Sequence edits to an antibody Fv against a Burkholderiaceae DUF1488 domain-containing protein

The target was a DUF1488 domain-containing protein from Burkholderiaceae.

Target sequence: MDASFQISDAQSPTLGDYLSFTITDGAVTVPGRISGTALAVLSPDLDRETAFEANRERIRKAAFEMRRINPGLDMINLGSDNFSS

Starting Fv, with VH and VL each numbered sequentially: VH: QVQLVQSGAEVKKPGSSVKVSCKASGGTFRTYGISWVRQAPGQGLEWMGGISPIDGKTNYAQKFQGRVTITADESTSTAYMELSSLRSEDTAVYYCARVDRGDYFGSDDFDSGMAIWGQGTTVTVSS VL: QSALTQPASVSASPGQSITISCTGTSSDIGLLAPISWYQQHPGKAPKLLIFDVTNRPSGVSHRFSGSKSGNTASLTISGLQAEDEADYYCASDDSSHREVFGTGTKVTVL

Modelled complex:
């Protein structure tokens, strides 16, 4: 996964239990979201924003894999299945 | 089933403030996902602001920045919207609303719709 | 803050299908933003019909469907019935996660 693939800081929506972020893949940007359930799988005892920061590299890798497998998606949604072993 | 019950109608003078309450009952007592929407007579819906269910931070429509304060008290499962410096154009029905997470608990969804609405509170501003 | 643009009114006969458009008017209303649709009968609170562009809550008729193409979302009501006569609003997040409602569409069943 090269340095041209990045994710932004997370933003809290006013509605819903998820965090939003921006994926930069070279010159292209794509919106991303990670569910509250996925964040709980990653860090069950942390609040959502803290869980995101503690797992930023795992989230970046999951976003990269989703985009690699599904290059036509206009939004990347990460659920608990993206982090289960 | 979660229900949102709002405080009763208010008649206010210009320049005063109003504080409307919204109590959640019959389900979870999470109030952080409460949004406030108003509707002036014969007009459309207008979002005023809300409290994020994630971090408890408020987000306000630019039109209401500086006049609206939205708060929540988890111990009583009650959210509040206070609008200051009232004018006649603030005459409207004020609704609280939230996402319904009960149908999707334990699944990965990105529900962003206001599925649960209070009954509305009429605020009339007249001299 | 910009409102989302909707037609003021749409009318059709029972059994027909109609489509209500909802178009963003600024860069602050993102092309990929989640879209919801609400139905409101006179004197009643709004009712959620569609969230996240295409999803129907439990108990909402399959006659309602949502879609999005470019910067325009659409609500389609198939098999139009008398009780569908109401006002309809779209809503979306802007880039700062502020909700923005559409201007509203009055649906008349002829």
């Amino acid at each position: 996964m090269d340095a041209s693939f990045q994710i932004s800081d997370a933003q809290s929506p006013t509605l819903g239990d998820y965090l939003s972020f921006t994926i930069t893949d070279g010159a292209v940007t794509v919106p991303g979201r990670i569910s509250g359930t996925a964040l709980a799988v990653l860090s069950p005892d942390l609040d959502r924003e803290t869980a995101f920061e503690a797992n930023r590299e795992r989230i970046r890798k999951a976003a990269f894999e989703m985009r690699r497998i599904n290059p036509g998606l206009d939004m990347i949604n990460l659920g608990s299945d993206n982090f289960s072993s | 089933q979660v229900q949102l019950v709002q405080s009763g109608a208010e008649v206010k003078k210009p320049g005063s403030s109003v504080k409307v309450s919204c109590k959640a009952s019959g389900g979870t007592f999470r109030t952080y996902g409460i949004s406030w929407v108003r509707q002036a007579p014969g007009q459309g819906l207008e979002w005023m602001g809300g409290i994020s269910p994630i971090d408890g931070k408020t987000n306000y429509a630019q039109k209401f920045q500086g006049r609206v304060t939205i708060t929540a008290d988890e111990s009583t499962s009650t959210a509040y919207m206070e609008l200051s410096s009232l004018r006649s154009e603030d005459t409207a029905v004020y609704y609280c609303a939230r996402v319904d997470r009960g149908d999707y608990f334990g699944s990965d969804d990105f529900d962003s719709g206001m599925a649960i609405w209070g009954q509305g509170t009429t605020v009339t501003v007249s001299s | 803050q910009s409102a989302l643009t909707q037609p003021a009114s749409v009318s059709a006969s029972p059994g027909q299908s109609i489509t209500i458009s909802c178009t963003g008017t600024s860069s602050d209303i993102g092309l990929l933003a989640p879209i919801s649709w609400y139905q409101q009968h006179p004197g009643k609170a709004p009712k959620l019909l569609i969230f996240d562009v295409t999803n129907r809550p439990s108990g909402v008729s399959h006659r309602f469907s949502g879609s999005k193409s470019g910067n325009t979302a659409s609500l389609t009501i198939s098999g139009l019935q008398a009780e569908d006569e109401a006002d309809y609003y779209c809503a979306s997040d802007d880039s700062s996660h502020r909700e923005v409602f559409g201007t509203g569409t009055k649906v008349t069943v002829l």

Nothing was measured in a laboratory, and every structure and effect below is a computed prediction.

Variant 1. The edits were G to R at VH position 50, D to L at VH position 111 and P to W at VL position 34. The original residues only grazed the target: G50 at T14, D111 at L15, G16 and Y18, and P34 at Y18 and R33. Against the parent sequence, predicted binding was far weaker. No reliable pose emerged, and crowding by the larger side chains was a possible cause.

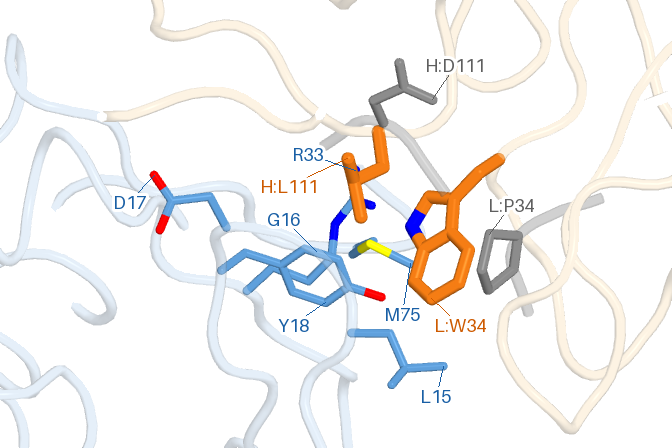
VH D to L at 111 and VL P to W at 34 with target L15, G16, D17, Y18, R33 and M75 (old side chains gray, new ones orange, target residues blue). Throughout, dashed lines are the polar contacts of just the one model drawn; a bond that most other predictions lack is treated as absent in the text.

Variant 2. VH received G to Q at position 33, I to K at position 54 and D to Y at position 108. G33 had skimmed target L15, and I54 had rested against target D17 and R48. D108 had hydrogen-bonded to target S35 and S80 and contacted T37 and G79. The combination was judged detrimental to predicted binding. Its pose was uncertain, with disruption of the D108 hydrogen bonds one candidate explanation.

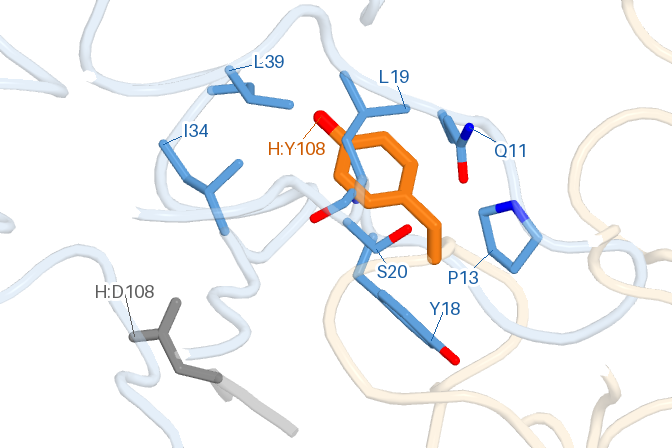
VH D to Y at 108, overlaid on the parent pose, with target Q11, P13, Y18, L19, S20, I34 and L39.

Variant 3. The VH edits were S to L at position 52, I to A at position 54 and D to S at position 108. S52 had hydrogen-bonded to the backbone of target P13, I54 had touched target D17 and R48, and D108 had bonded to target S35 and S80. Predicted binding moved downward, and no dependable pose resulted. Leucine lacks the serine hydroxyl, and the other two side chains were shortened, so any of the three could have contributed.

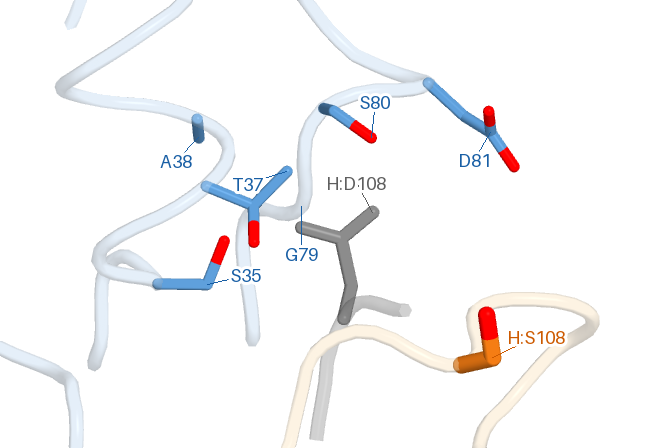
VH D to S at 108 with target S35, T37, A38, G79, S80 and D81.

Variant 4. The single edit was F to H at VH position 110, in CDR-H3, where the phenyl ring had lain against target Y18, R33, I34, S35 and N77. Predicted affinity after the edit was reduced. The complex could not be placed with confidence, suggesting that this patch preferred a nonpolar ring to the smaller, polar imidazole.

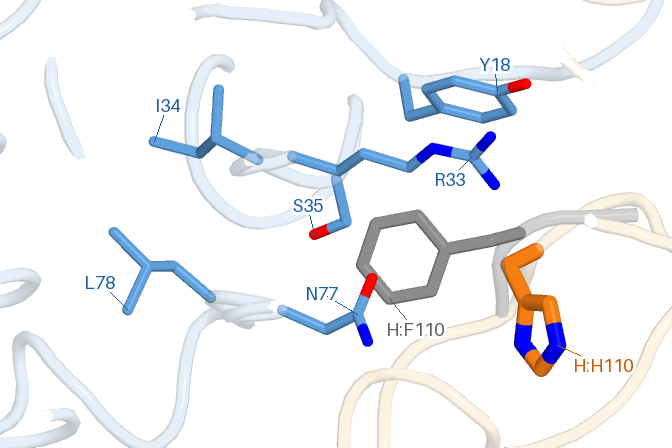
VH F to H at 110 with target Y18, R33, I34, S35, N77 and L78.

Variant 5. Asparagine was introduced three times: I to N at VH position 54, D to N at VH position 108 and S to N at VL position 95. I54 had contacted target D17 and R48, D108 had bonded to target S35 and S80, and S95 had brushed target Q11. With these edits, predicted affinity fell. The pose was unresolved, and lost packing at 54 or lost charge at 108 may have mattered.

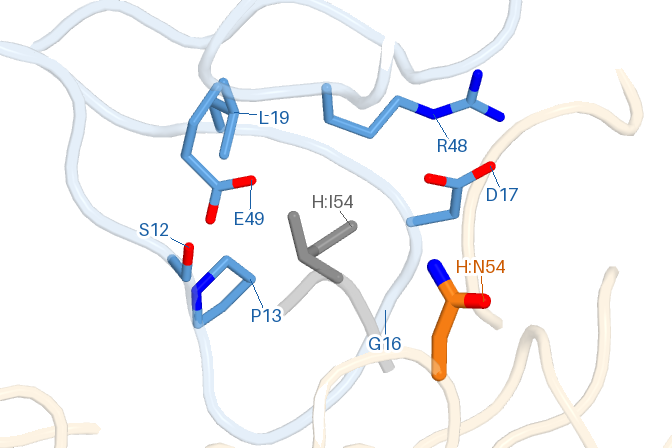
VH I to N at 54, overlaid on the parent pose, with target S12, P13, G16, D17, L19, R48 and E49.

Variant 6. The edits were F to N at VH position 110, L to I at VL position 32 and S to K at VL position 95. F110 had covered the patch around target Y18 and R33, L32 had leaned on target P31, and S95 had lightly touched target Q11. Relative to the parent sequence, modelled binding was much weaker, with no trustworthy pose. Given variant 4, removal of the phenyl ring probably contributed.

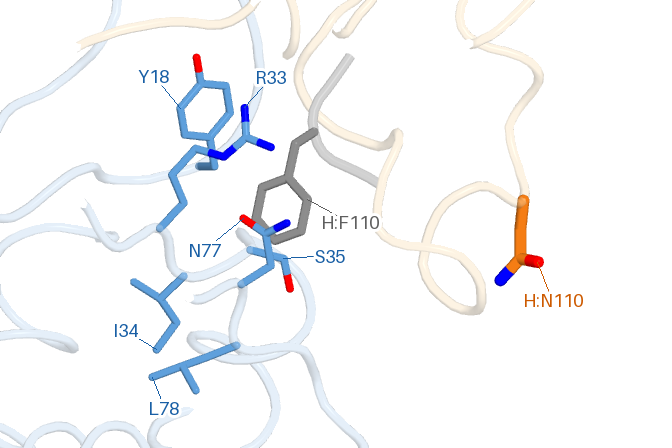
VH F to N at 110, overlaid on the parent pose, with target Y18, R33, I34, S35, N77 and L78.

Variant 7. G to R at VH position 50 was tested alone, at a CDR-H2 site in marginal contact with target T14. The edit was rated unfavorable for predicted binding, though less so than variant 1. No firm pose was found. The space beside glycine was probably too tight for a long, charged side chain.

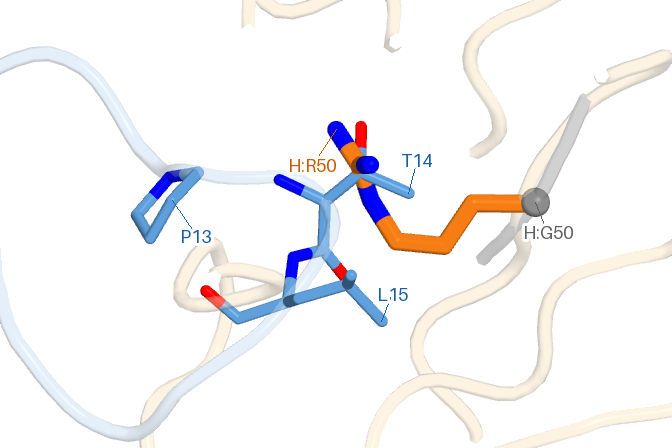
VH G to R at 50, overlaid on the parent pose, with target P13, T14 and L15.

Variant 8. The edit was P to I at VH position 53, where proline had sat against target L15 and G16. The direction of predicted binding was downward, and the pose was uncertain. Isoleucine is also nonpolar, so the cause may have been its branched shape or the loss of proline's restraint on CDR-H2.

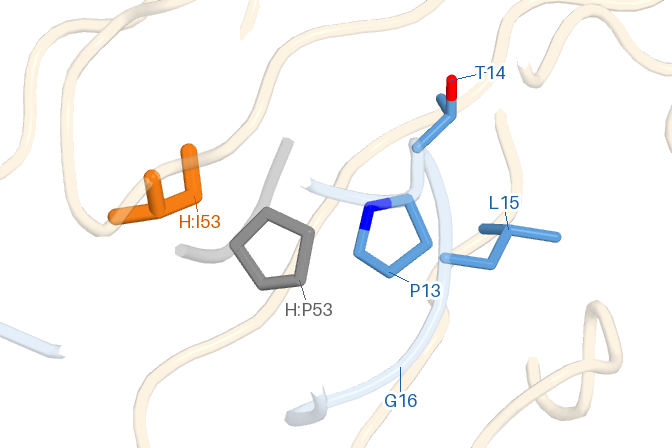
VH P to I at 53, overlaid on the parent pose, with target P13, T14, L15 and G16.

Variant 9. The edit was S to Y at VH position 112, a CDR-H3 residue in slight contact with target L15 and Y18. Computed affinity was reduced, and no reliable complex formed. The site may have lacked room for an aromatic ring.

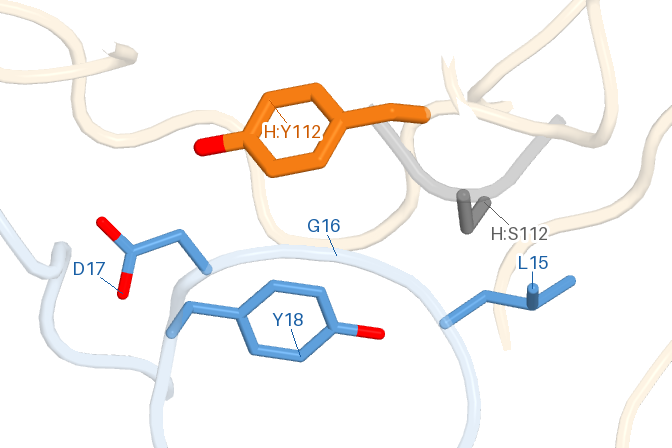
VH S to Y at 112, overlaid on the parent pose, with target L15, G16, D17 and Y18.

Variant 10. The edit was P to F at VL position 34, in CDR-L1, where proline had just reached target Y18 and R33. Predicted affinity stayed about where it was. F34 packed against target R33 and M75, while VL L32 lost its packing with target P31, so gain and loss may have cancelled. The starting Fv remained the parent sequence.

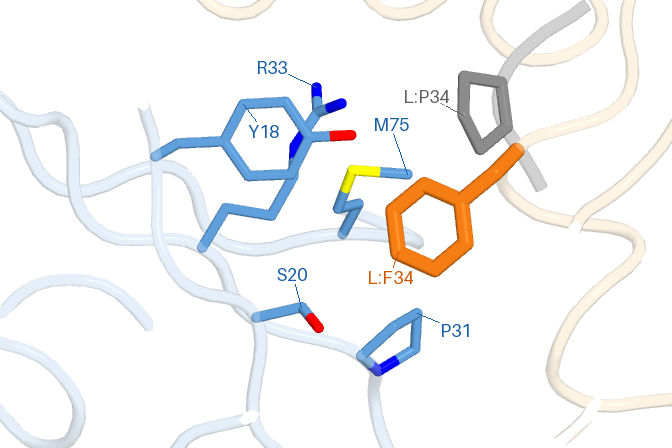
VL P to F at 34 with target Y18, S20, P31, R33 and M75.

Variant 11. The edits were D to G at VH position 55, D to R at VH position 108 and D to E at VL position 93. D55 had hydrogen-bonded to target S12 while lying near the like-charged target E49. D108 had bonded to target S35 and S80, and D93 had grazed target Y18. Compared with the parent sequence, predicted binding was weaker, and the pose was doubtful. Any relief of repulsion from E49 may have been outweighed by lost hydrogen bonds.

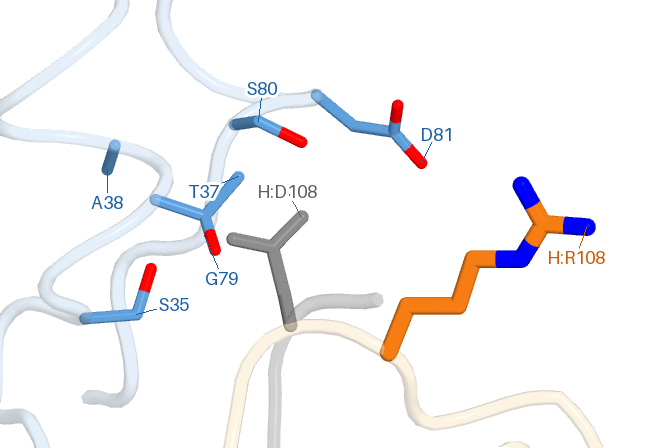
VH D to R at 108 with target S35, T37, A38, G79, S80 and D81.

Variant 12. VL received G to F at position 30, D to E at position 52 and H to L at position 97. G30 had made no stable contact, and D52 had formed a salt bridge with target R33. H97 had hydrogen-bonded to target Q11 and S20, touched P13, and bonded through its backbone to T14. The set was judged highly favorable for predicted binding and became the parent sequence. L97 packed against target Q11, S12, P13 and S20, E52 kept the salt bridge, and F30 made no lasting contact. Packing was lost between VH W47 and target T14, VH P53 and target G16, and VL L32 and target P31. A better nonpolar fit at 97 was plausible, but no edit was isolated.

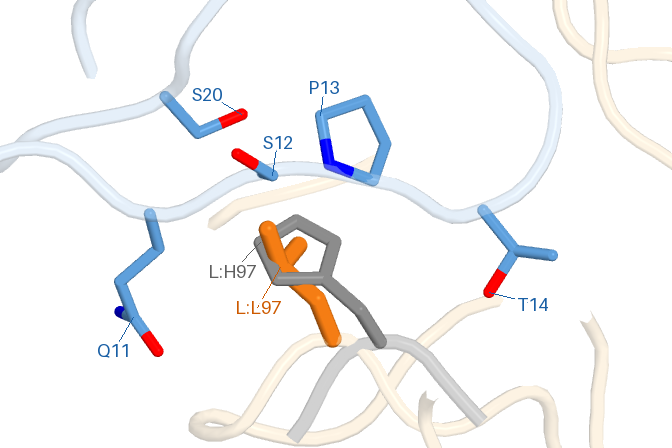
VL H to L at 97 with target Q11, S12, P13, T14 and S20.

Variant 13. The edits were N to T at VH position 59, L to V at VL position 32 and S to A at VL position 95. N59 had skimmed target T14, and L32 had lightly touched target Q11, S20, F21, T22, P31 and M75. The S95 backbone had hydrogen-bonded to target Q11. Predicted binding moved sharply downward. T59 and V32 had no stable contacts, and A95 only grazed Q11. Alanine retains the same backbone groups, so the lost bond suggested a shift in the loop or the pose.

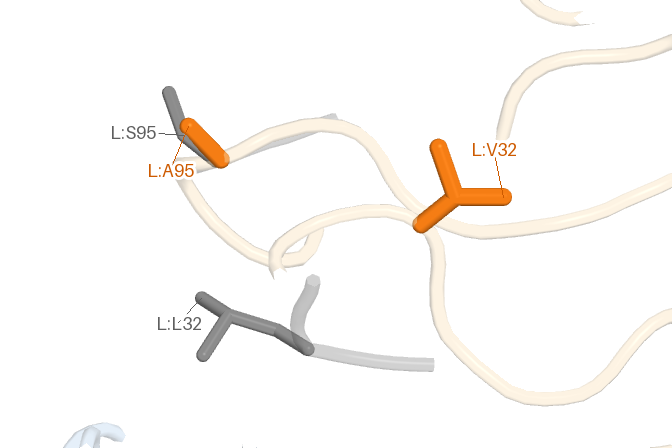
VL L to V at 32 and S to A at 95, with the old binder overlaid on the new pose and no target residue near enough to draw.

Variant 14. The edits were Y to H at VH position 32, L to M at VL position 32 and L to F at VL position 97. Y32 had brushed target L15, L32 had made its scattered light contacts, and L97 had packed against target Q11, S12, P13 and S20. Predicted affinity was reduced. Neither H32 nor M32 held a contact. F97 kept Q11 and S20 and gained a backbone hydrogen bond to target T14, but no longer packed against S12 or P13. The ring may have fitted less well, although the other edits could also have been responsible.

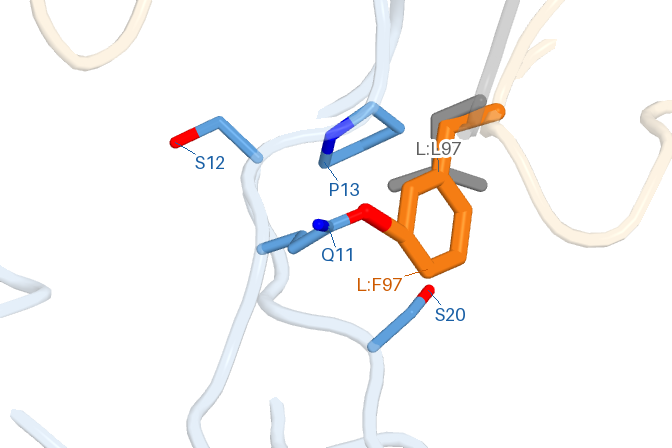
VL L to F at 97 with target Q11, S12, P13 and S20.

Variant 15. The edit was S to D at VH position 35, in CDR-H1, where serine had scarcely reached target T14 and L15. With this edit, predicted affinity rose, and it was carried into the parent sequence. D35 hydrogen-bonded to T14 and packed against L15. The slightly longer side chain probably brought an acceptor within reach of the threonine.

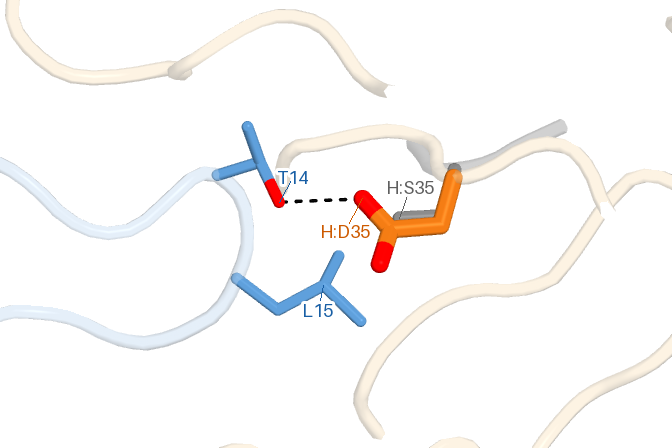
VH S to D at 35 with target T14 and L15.

Variant 16. VH received N to H at position 59, F to T at position 110 and S to I at position 112. N59 had grazed target T14, F110 had occupied its patch around target Y18 and R33, and S112 by now packed against target L15 and Y18. Against the parent sequence, predicted binding was far weaker, and no credible pose emerged. Loss of the phenyl ring was again a likely factor, possibly compounded by bulk at 112.

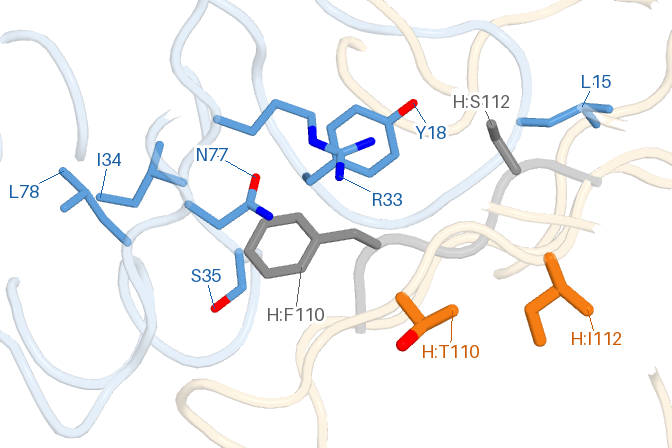
VH F to T at 110 and S to I at 112, overlaid on the parent pose, with target L15, Y18, R33, I34, S35, N77 and L78.

Variant 17. F to H at VH position 110 was repeated in the current parent sequence, where F110 still contacted target Y18, R33, I34, S35 and N77. The edit was rated strongly detrimental to predicted binding, and the pose was unresolved. The intervening gains evidently did not remove the dependence on phenylalanine.

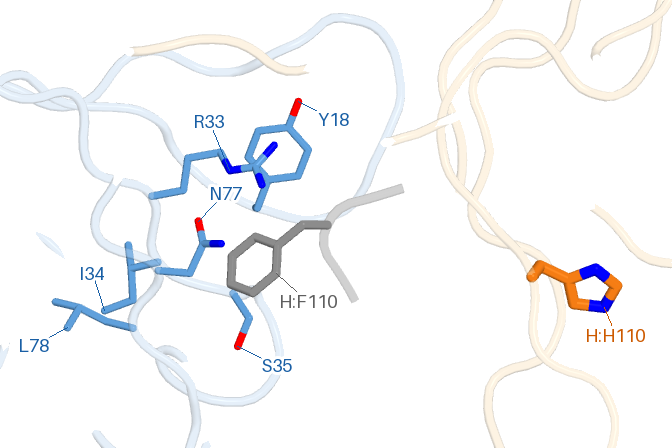
VH F to H at 110, overlaid on the parent pose, with target Y18, R33, I34, S35, N77 and L78.

Variant 18. The edit was V to G at VH position 99, in CDR-H3, where valine had packed against target L15. Predicted binding moved upward, and the edit was kept. G99 only grazed L15, and VH S112 also lost its packing there. However, VH D111 gained packing against target Y18, as did VL F30 against target T22. Removing the side chain may have let the loops settle differently on the target.

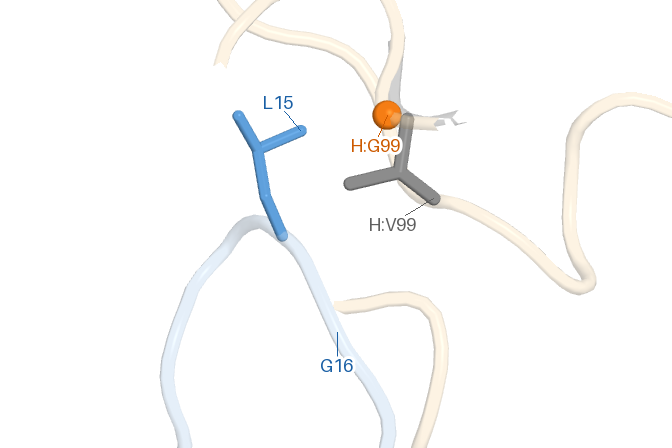
VH V to G at 99 with target L15 and G16.

Variant 18 was the best design overall, with a confidently modelled interface and much stronger predicted binding than the starting Fv. It carried S to D at 35 and V to G at 99 in VH, and G to F at 30, D to E at 52 and H to L at 97 in VL.

Final sequence: VH: QVQLVQSGAEVKKPGSSVKVSCKASGGTFRTYGIDWVRQAPGQGLEWMGGISPIDGKTNYAQKFQGRVTITADESTSTAYMELSSLRSEDTAVYYCARGDRGDYFGSDDFDSGMAIWGQGTTVTVSS VL: QSALTQPASVSASPGQSITISCTGTSSDIFLLAPISWYQQHPGKAPKLLIFEVTNRPSGVSHRFSGSKSGNTASLTISGLQAEDEADYYCASDDSSLREVFGTGTKVTVL

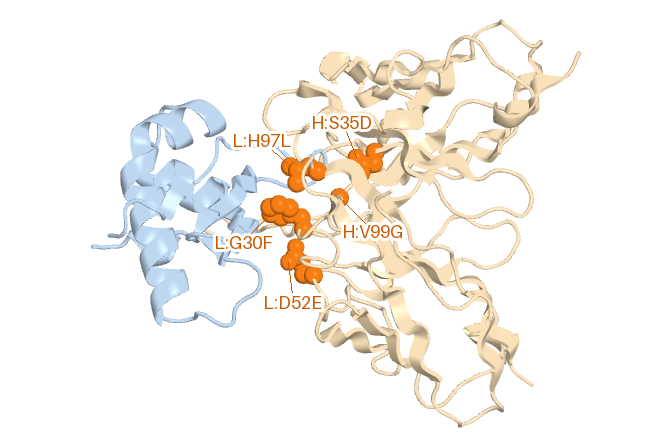
The final complex, with the target pale blue, the binder pale orange and side chains that differ from the start as orange spheres.

The predictions most clearly favored phenylalanine at VH 110, against target Y18, R33, I34, S35 and N77. Along the target loop from Q11 to D17, single edits supported aspartate at VH 35 for a hydrogen bond to T14, glycine at VH 99 beside L15, and retention of VH G50, P53 and S112.

Support for other positions came from combined edits and was less certain. The favored designs had leucine at VL 97 against target Q11, S12, P13 and S20, an acidic residue at VL 52 opposite target R33, and phenylalanine at VL 30, which finally packed against target T22, T29, V30 and P31. They retained VH D108 for hydrogen bonds to target S35 and S80, VH S52 and D55 for bonds to target P13 and S12, VH I54 for packing, and VL L32 and S95. The final model also showed untested salt bridges from VH K57, VH R101 and VL K68 to target E49, D17 and D74, respectively.

The predictions disfavored polar replacements at VH 110, arginine at VH 50, isoleucine at VH 53 and tyrosine at VH 112. Every variant that replaced VH I54 or D108 also fared worse. Light contact alone did not mark a position as having room for a large side chain.